A nanobody against UDP-glucose 4-epimerase

Our target was UDP-glucose 4-epimerase from Bacteroidota, and the sequence used may be just one domain of it. The site was made largely of loops, bordered by strands and helices.

The target sequence: MKRVDATDKAKNLIQQLKEKHGDLMFYQAGGCCEGTQPQCFRKGEFYLRYKDVCIGTIEDIEFWVDKDLFEYWKHAHFELDVIDAIGAGGFSLEVPLGKTFKVNYRIFTQDEINLLDEVKLNT

The starting nanobody, 122 residues long: QVQLVESGGGSVQPGGSLRLSCVVSGYTDYEQGRGWFRQVPGKGLEWVSGIYRLTSSAYYADSVKGRFTISQDNAKNTVYLQMNSLKPEDTAMYYCAALYLDGSRGRLYYYWGKGTQVTVSS

The two are predicted to dock like this:
């Protein structure tokens, strides 16, 4: 059972960004504020914390999550989506295109929890 | 606390040049990058340019590509914006910003300067 997937709209934007920037990565930060959006960077340009969690891949792009956020959301499915709005994160690669990545969450069923893919830790 | 202090703003004629500086002081872990934003009164904040700390890779909004150059001097904790071929539409308050990942809570934060005014008029 995959922990992260993407809408067709998000996959299309990912392909545009890969053509312009090469290999990518996503980072979902933790925080006190609802609506913190995932950020898109070139692979290797984001400074990960020790034991941050890669929850899977979208189009071979790693999706990293803050280690403390993951402990809270480890039973949620992350659906990466896109809206036509300029978000607050100017360093995220989609922002100059007038787009903002977002995540739609749902809770896994108990049967899905039993089948979840393993995660990768930043060590 | 992290503090950012911009300087180098001013008035120039179209086609002129300015160099903005932003001195970053204070300490926190996991700095991701520094950049420049601008705001025209009555409009939203516009991203202009950014530079990643880890790779020194630079990025630009399409409206400034080829005219503006971002750079950094890590020894001086300073980021620069060289602005050439200035146009009246570049008139704005320019803000320095830095993006950090908080080592204790894993939150992304922007720290902001107070801004420096750039005015391009004939």
């Amino acid at each position: 059972m995959k922990r992260v997937d993407a809408t067709d709209k998000a996959k299309n934007l990912i392909q545009q960004l890969k053509e312009k920037h090469g290999d990518l990565m996503f980072y979902q930060a933790g925080g006190c504020c609802e609506g913190t959006q995932p950020q898109c960077f070139r692979k290797g340009e984001f400074y990960l914390r020790y034991k941050d969690v890669c929850i899977g891949t979208i189009e071979d792009i790693e999706f990293w999550v803050d280690k403390d956020l993951f402990e809270y959301w480890k039973h949620a499915h992350f659906e990466l989506d896109v809206i036509d709005a300029i978000g607050a994160g100017g360093f995220s690669l989609e922002v100059p295109l007038g787009k903002t990545f977002k995540v739609n969450y749902r809770i896994f069923t108990q049967d899905e929890i039993n089948l979840l893919d393993e995660v990768k830790l930043n060590t | 606390q992290v503090q950012l202090v911009e300087s180098g703003g001013g008035s120039v004629q179209p086609g002129g040049s300015l160099r903005l500086s932003c001195v970053v002081s204070g300490y926190t872990d996991y700095e991701q990058g520094r950049g420049w934003f601008r705001q025209v009164p009555g409009k939203g904040l516009e991203w202009v340019s950014g530079i990643y700390r880890l790779t020194s890779s630079a990025y630009y909004a399409d409206s400034v590509k080829g005219r503006f150059t971002i750079s950094q001097d890590n020894a001086k904790n300073t980021v620069y914006l060289q602005m050439n071929s200035l146009k009246p539409e570049d008139t704005a308050m320019y803000y320095c910003a830095a993006l950090y990942l908080d080592g204790s809570r894993g939150r992304l934060y922007y720290y902001w300067g107070k801004g420096t005014q750039v005015t391009v008029s004939s």

Every structure and binding effect here was inferred by computation, and none was observed in an experiment. Numbering runs sequentially along each chain, with no antibody scheme.

At the start, the binder's CDR1 lay against target Phe46, Tyr47 and Arg49, while CDR2 gathered around target Phe41, Arg42 and Glu45. CDR3 reached from the target loop around Gly30 across to target Phe91, and the framework met target Gly90 and Pro96. Each variant was built on the best design so far, which we'll call the parent.

When L108V was applied to the binder, predicted binding went down sharply. In the parent, Leu108 of CDR3 nestled against target Ala29, Gln39 and Phe46. With valine there, the complex could not be modelled reliably. Valine is shorter and branches right beside the backbone, so it may have been unable to fill that patch. Leucine stayed.

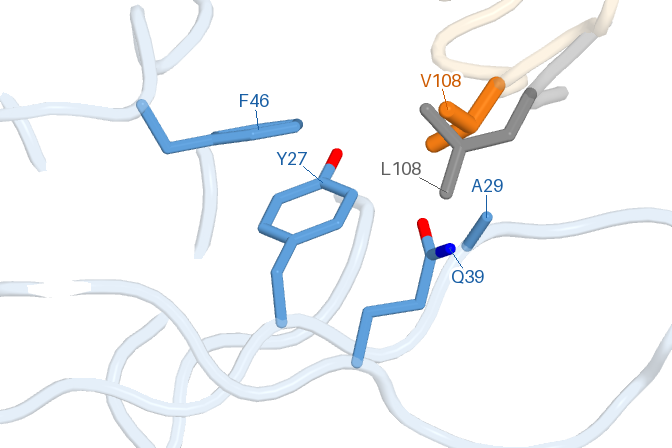
L108V near target Tyr27, Ala29, Gln39 and Phe46, with the old side chain gray, the new one orange and the target's residues blue. Throughout, dashed lines are the polar contacts of just the one model drawn; a bond that most other predictions lack is treated as absent in the text.

The L99R variant was predicted to be a far worse binder than the parent, and it was dropped. Leu99, also in CDR3, had rested on the ring of target Phe91. The variant had no trustworthy bound arrangement, so we can only infer the cause: burying a charge where a hydrophobic side chain sat is usually costly.

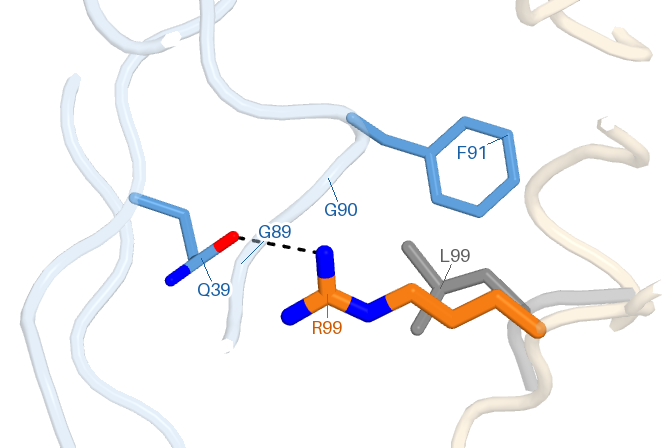
L99R near target Gln39, Gly89, Gly90 and Phe91.

With G35D and G106L installed, the design was computed to be a much inferior binder, leaving the parent in place. Gly35 in CDR1 had only grazed target Phe91, and Gly106 in CDR3 had shared a backbone hydrogen bond with target Gly30. No convincing complex emerged. A carboxylate beside an aromatic ring could have hurt, and so could a bulkier, less flexible loop, but this pair could not tell us which.

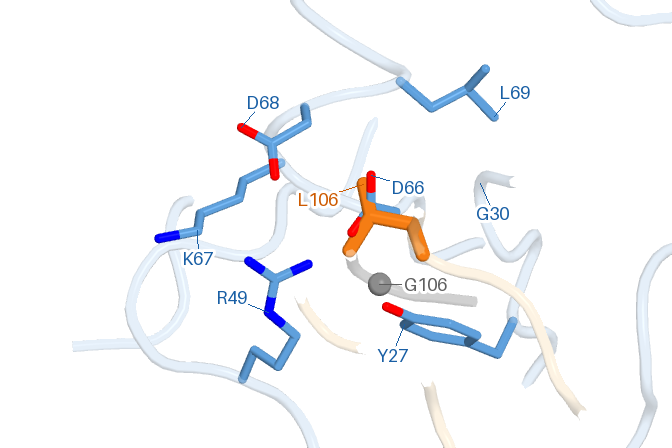
G106L, with the variant laid onto the parent's pose, near target Gly30, Arg49, Asp66 and Asp68.

The short version for G33A with Y52F: better predicted binding. In CDR1, Gly33 had hardly reached target Phe91, whereas alanine's methyl group settled against it. In CDR2, Phe52 kept tyrosine's contacts with target Phe41 and Glu45 but gave up the hydrogen bond to the Phe91 backbone. Binder Phe37 also gained contact with Phe91, and binder Tyr59 with target His21. Closer nonpolar packing may have outweighed the lost bond, though neither mutation was tested alone. Both were carried into the new parent.

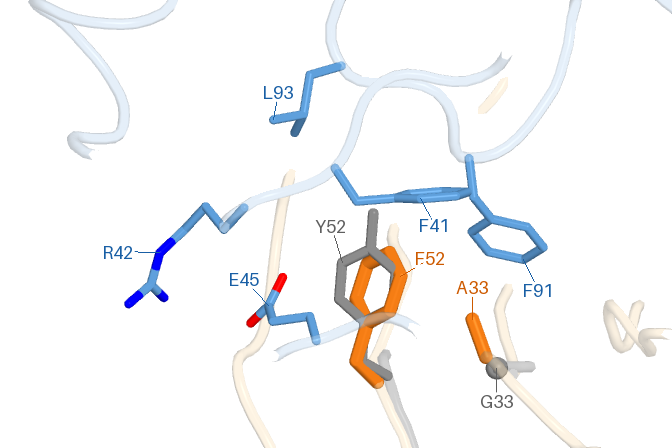
Y52F and G33A near target Phe41, Glu45, Phe91 and Leu93.

Under R105K, modelled binding to the target was essentially unaffected. Arg105 in CDR3 had brushed target Arg49 and Asp66, and lysine did the same while skimming target Gly30. One long, positive side chain apparently served as well as another in so loose a contact. The parent kept its arginine.

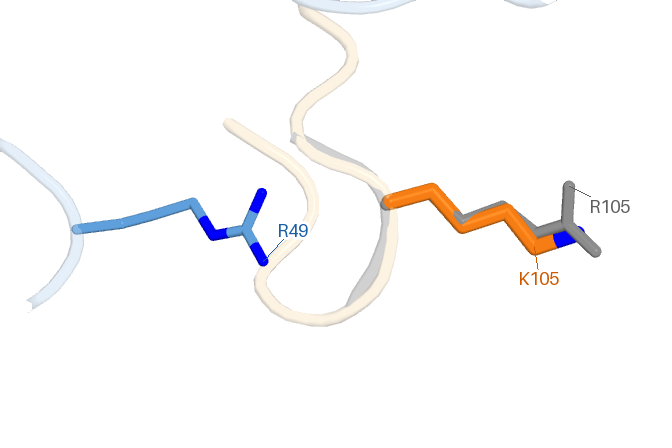
R105K beside target Arg49.

When G106Y was applied, predicted binding fell steeply. The backbone hydrogen bond to target Gly30 survived, and the new ring even added contacts with target Arg49 and Asp68. Over in CDR2, however, Tyr59 lost touch with target His21 and Leu93. Making room for the ring may have shifted the whole binder, so a local gain was paid for elsewhere. That would also fit the earlier variant carrying leucine here. Glycine was retained.

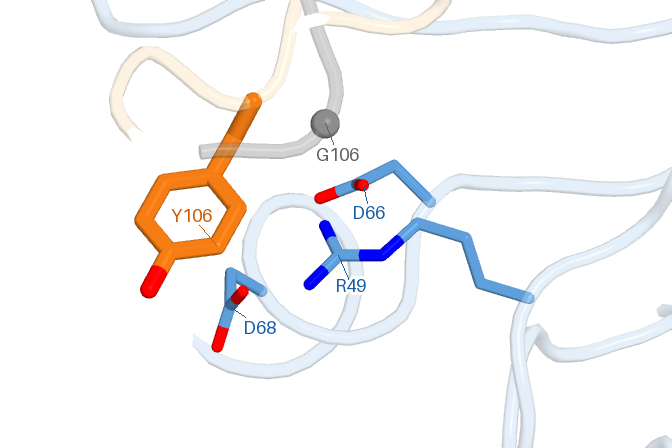
G106Y near target Arg49, Asp66 and Asp68.

The Y30F variant was predicted to be about as good a binder as the parent. Either ring at this CDR1 position lay against target Tyr47 and Arg49, suggesting that the hydroxyl contributed little. Binder Leu99 picked up a contact with target Phe41, without a clear benefit, and the mutation was not adopted.

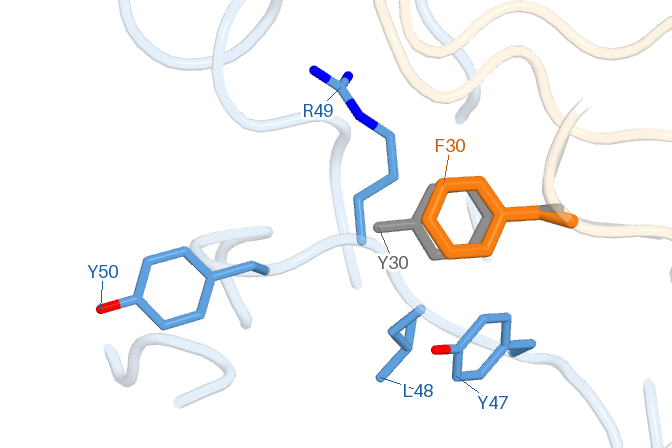
Y30F near target Tyr47, Leu48, Arg49 and Tyr50.

With T55Y and G103E installed, the binder was modelled as inferior, and neither was kept. Thr55 in CDR2 had pressed against target Glu45 and hydrogen-bonded to it, whereas tyrosine made only glancing contact with target Gly44 and Glu45. In CDR3, Glu103 preserved glycine's backbone hydrogen bond to target Arg49. Losing a short, well-placed hydroxyl was the visible cost, although the glutamate may have shared the blame.

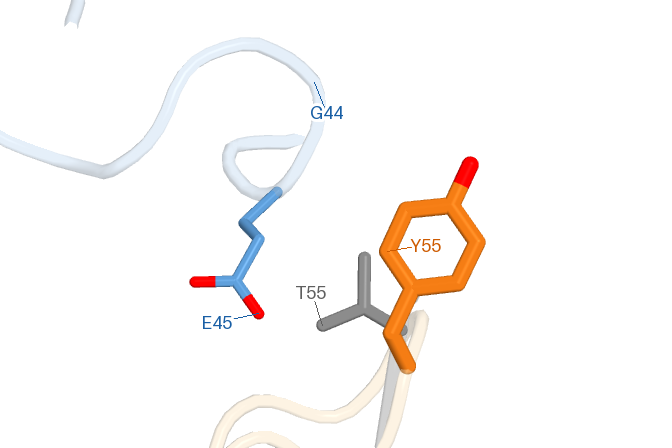
T55Y near target Gly44 and Glu45.

For E31L with L108I, the prediction in brief was worse binding. Position 31 in CDR1 had no lasting contact with the target before or after. Ile108 kept leucine's partners and added target Tyr27, while binder Tyr110 moved its hydrogen bond from the backbone of target Phe91 to target Gln39. Isoleucine branches near the backbone, as valine does, so that shape may suit this spot poorly, but an effect of E31L could not be excluded. The parent stood.

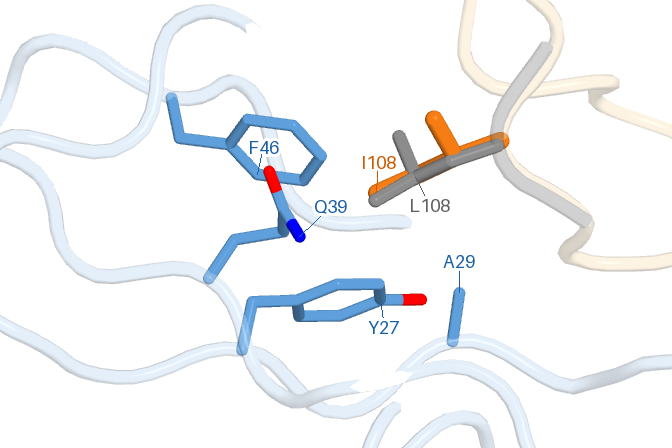
L108I near target Tyr27, Ala29, Gln39 and Phe46.

Under L54K, computed binding was better. Leu54 in CDR2 had leaned only on target Tyr47. Lysine held that contact, extended along target Gly44 and Glu45, and hydrogen-bonded to the Gly44 backbone. Its hydrocarbon stem could plausibly do leucine's job while its charged tip found a polar partner next to an acidic residue. This variant became the parent.

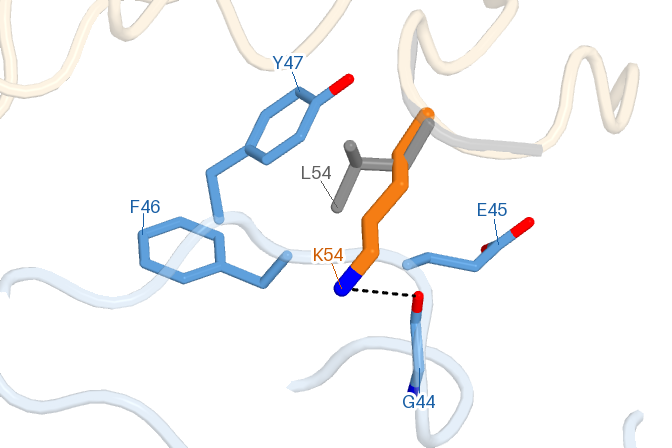
L54K near target Gly44, Glu45, Phe46 and Tyr47.

When L99F was applied, predicted binding went up. Leucine had contacted target Phe91, and phenylalanine spanned both Phe91 and target Phe41. The larger, flat side chain probably completed an aromatic cluster across the interface. Recall that arginine was also larger than leucine, so the added bulk apparently needed to be nonpolar. Phe99 joined the parent.

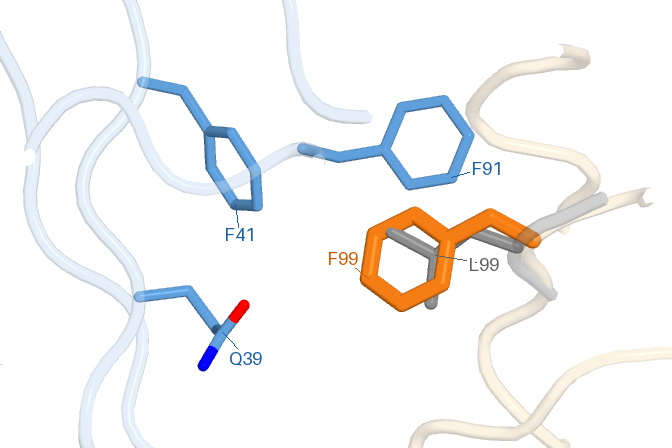
L99F near target Gln39, Phe41 and Phe91.

The G35I variant was a worse binder than the parent in the predictions. Isoleucine turned glycine's faint touch on target Phe91 into full contact, but the framework paid for it. Binder Phe37 lost Phe91, and binder Trp47 left target Pro96 for Phe91. Binder Tyr59 also parted from target His21. Glycine probably left the room that Phe91 needed to sit among its other partners, and it stayed.

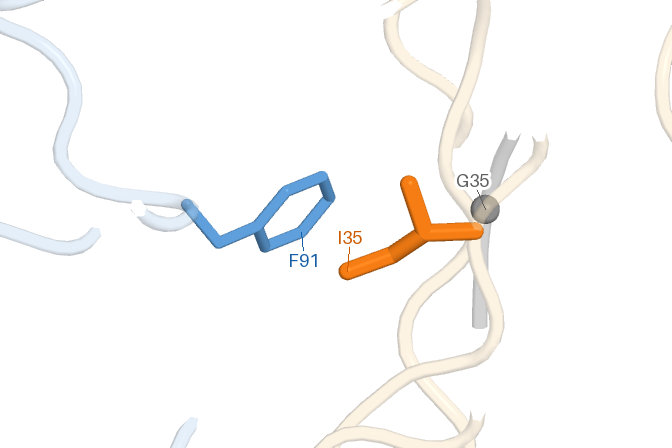
G35I beside target Phe91.

With Y59F installed, the binder was expected to be far inferior. Tyr59 in CDR2 had contacted target His21, Arg42, Glu45 and Leu93, with a hydrogen bond to Glu45. Phenylalanine held on to only Arg42 and Leu93. Since the hydroxyl was the sole difference, its bond to the carboxylate likely anchored this ring, and tyrosine was kept. The same swap had made little difference at binder position 30, so a hydroxyl's worth seemed to depend on its partner.

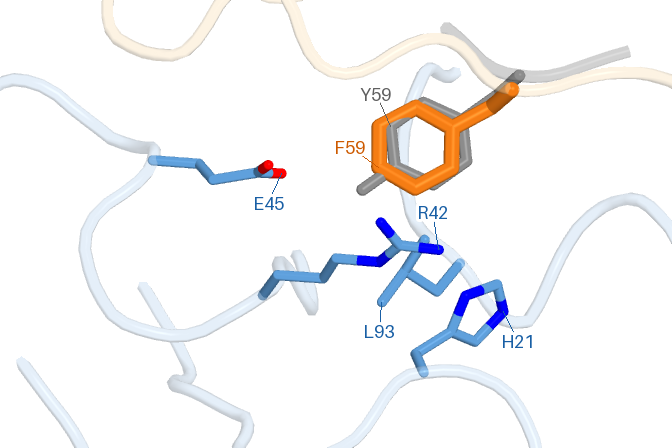
Y59F near target His21, Arg42, Glu45 and Leu93.

The short version for Y30D with Y110S: much worse predicted binding. In this parent, Tyr30 lay against target Arg49, and Tyr110 of CDR3 against target Phe91. With both rings replaced by small polar groups, the binder could not be placed with confidence. Lost packing was a reasonable explanation, though we cannot divide it between the positions. Both tyrosines remained.

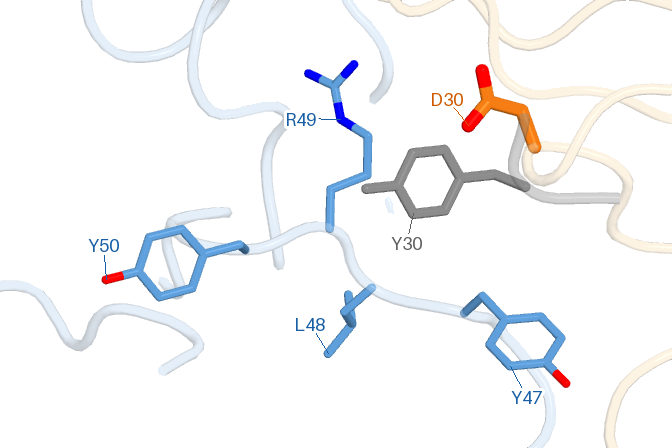
Y30D near target Tyr47, Leu48, Arg49 and Tyr50.

Under T55R and Y59F together, modelled binding was worse, and the pair was set aside. Arg55 lay against target Gly44 and Phe59 against target Arg42 and Glu45, but both positions lost their hydrogen bonds to Glu45. Binder Lys54 lost its bond to the Gly44 backbone too. A nearby positive charge apparently could not replace those hydroxyls. The setback was smaller than with Y59F alone, which the contacts did not clearly explain.

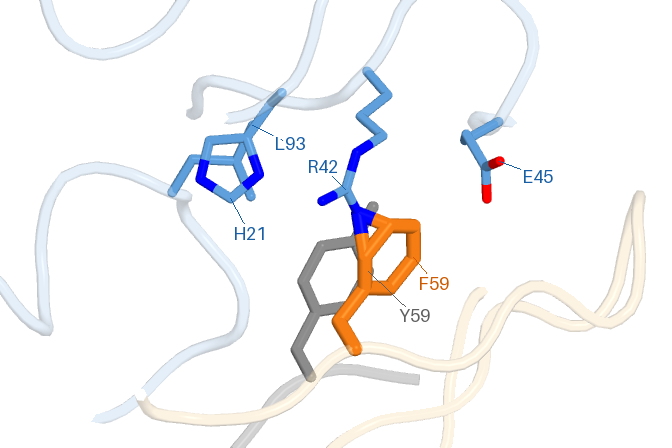
Y59F in the paired variant, near target His21, Arg42, Glu45 and Leu93.

The variant combining G35Y and F99R was predicted to be a far worse binder than the parent. Tyr35 met target Phe91 more fully than glycine had, while Arg99 traded aromatic packing for hydrogen bonds to target Gln39 and the Phe91 backbone. Binder Trp47 and Tyr59 gained contact with Phe91, but binder Ala33 and Phe37 lost it, and Trp47 lost target Pro96. Crowding and charge may both have disrupted the pocket, echoing earlier variants at these positions. Neither mutation was kept.

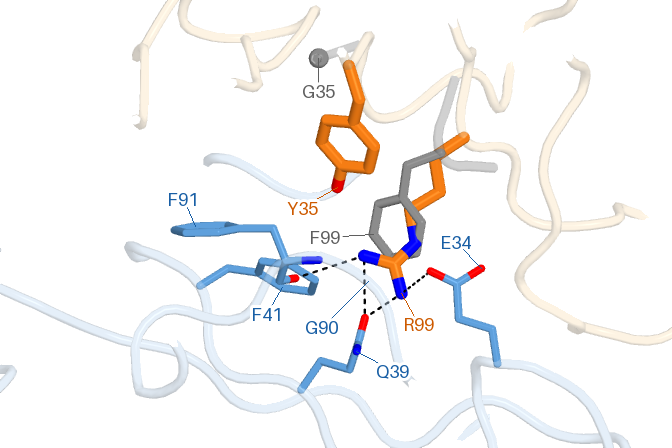
F99R and G35Y near target Gln39, Phe41, Gly90 and Phe91.

The best design overall therefore carried G33A, Y52F, L54K and L99F. Its interface was modelled with confidence, and it was predicted to bind far better than the starting nanobody.

Its sequence: QVQLVESGGGSVQPGGSLRLSCVVSGYTDYEQARGWFRQVPGKGLEWVSGIFRKTSSAYYADSVKGRFTISQDNAKNTVYLQMNSLKPEDTAMYYCAAFYLDGSRGRLYYYWGKGTQVTVSS

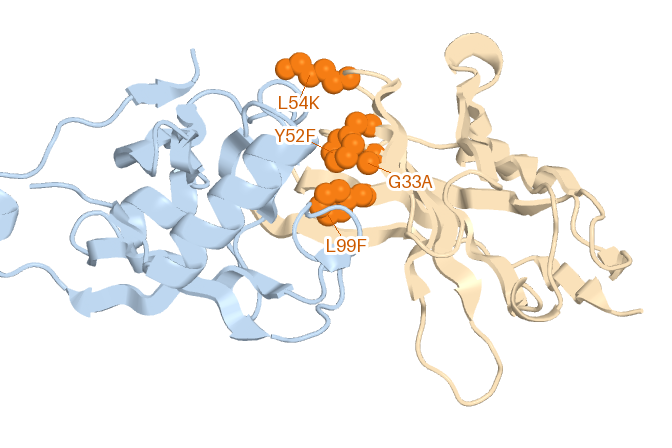
The whole final complex, with the target pale blue, the binder pale orange and the side chains changed by G33A, Y52F, L54K and L99F as orange spheres.

So what did this target want from a binder? The predictions favored a nonpolar pocket around target Phe91, lined by binder Ala33, Phe37, Phe99 and Tyr110, with Gly35 leaving space and with Phe52 and Phe99 meeting target Phe41. Around target Glu45 they favored hydroxyl donors, namely binder Thr55, Ser57 and, on the clearest evidence, Tyr59, with Lys54 reaching the neighboring target backbone. In CDR3 they favored leucine at 108 and glycine at 106.

They tolerated conservative swaps at binder positions 30 and 105. They argued against arginine at 99, bulk at 35 or 106, branching near the backbone at 108, and removing the hydroxyls that bonded to target Glu45. Throughout, a new contact tended to help predicted binding only when the surrounding packing stayed largely intact.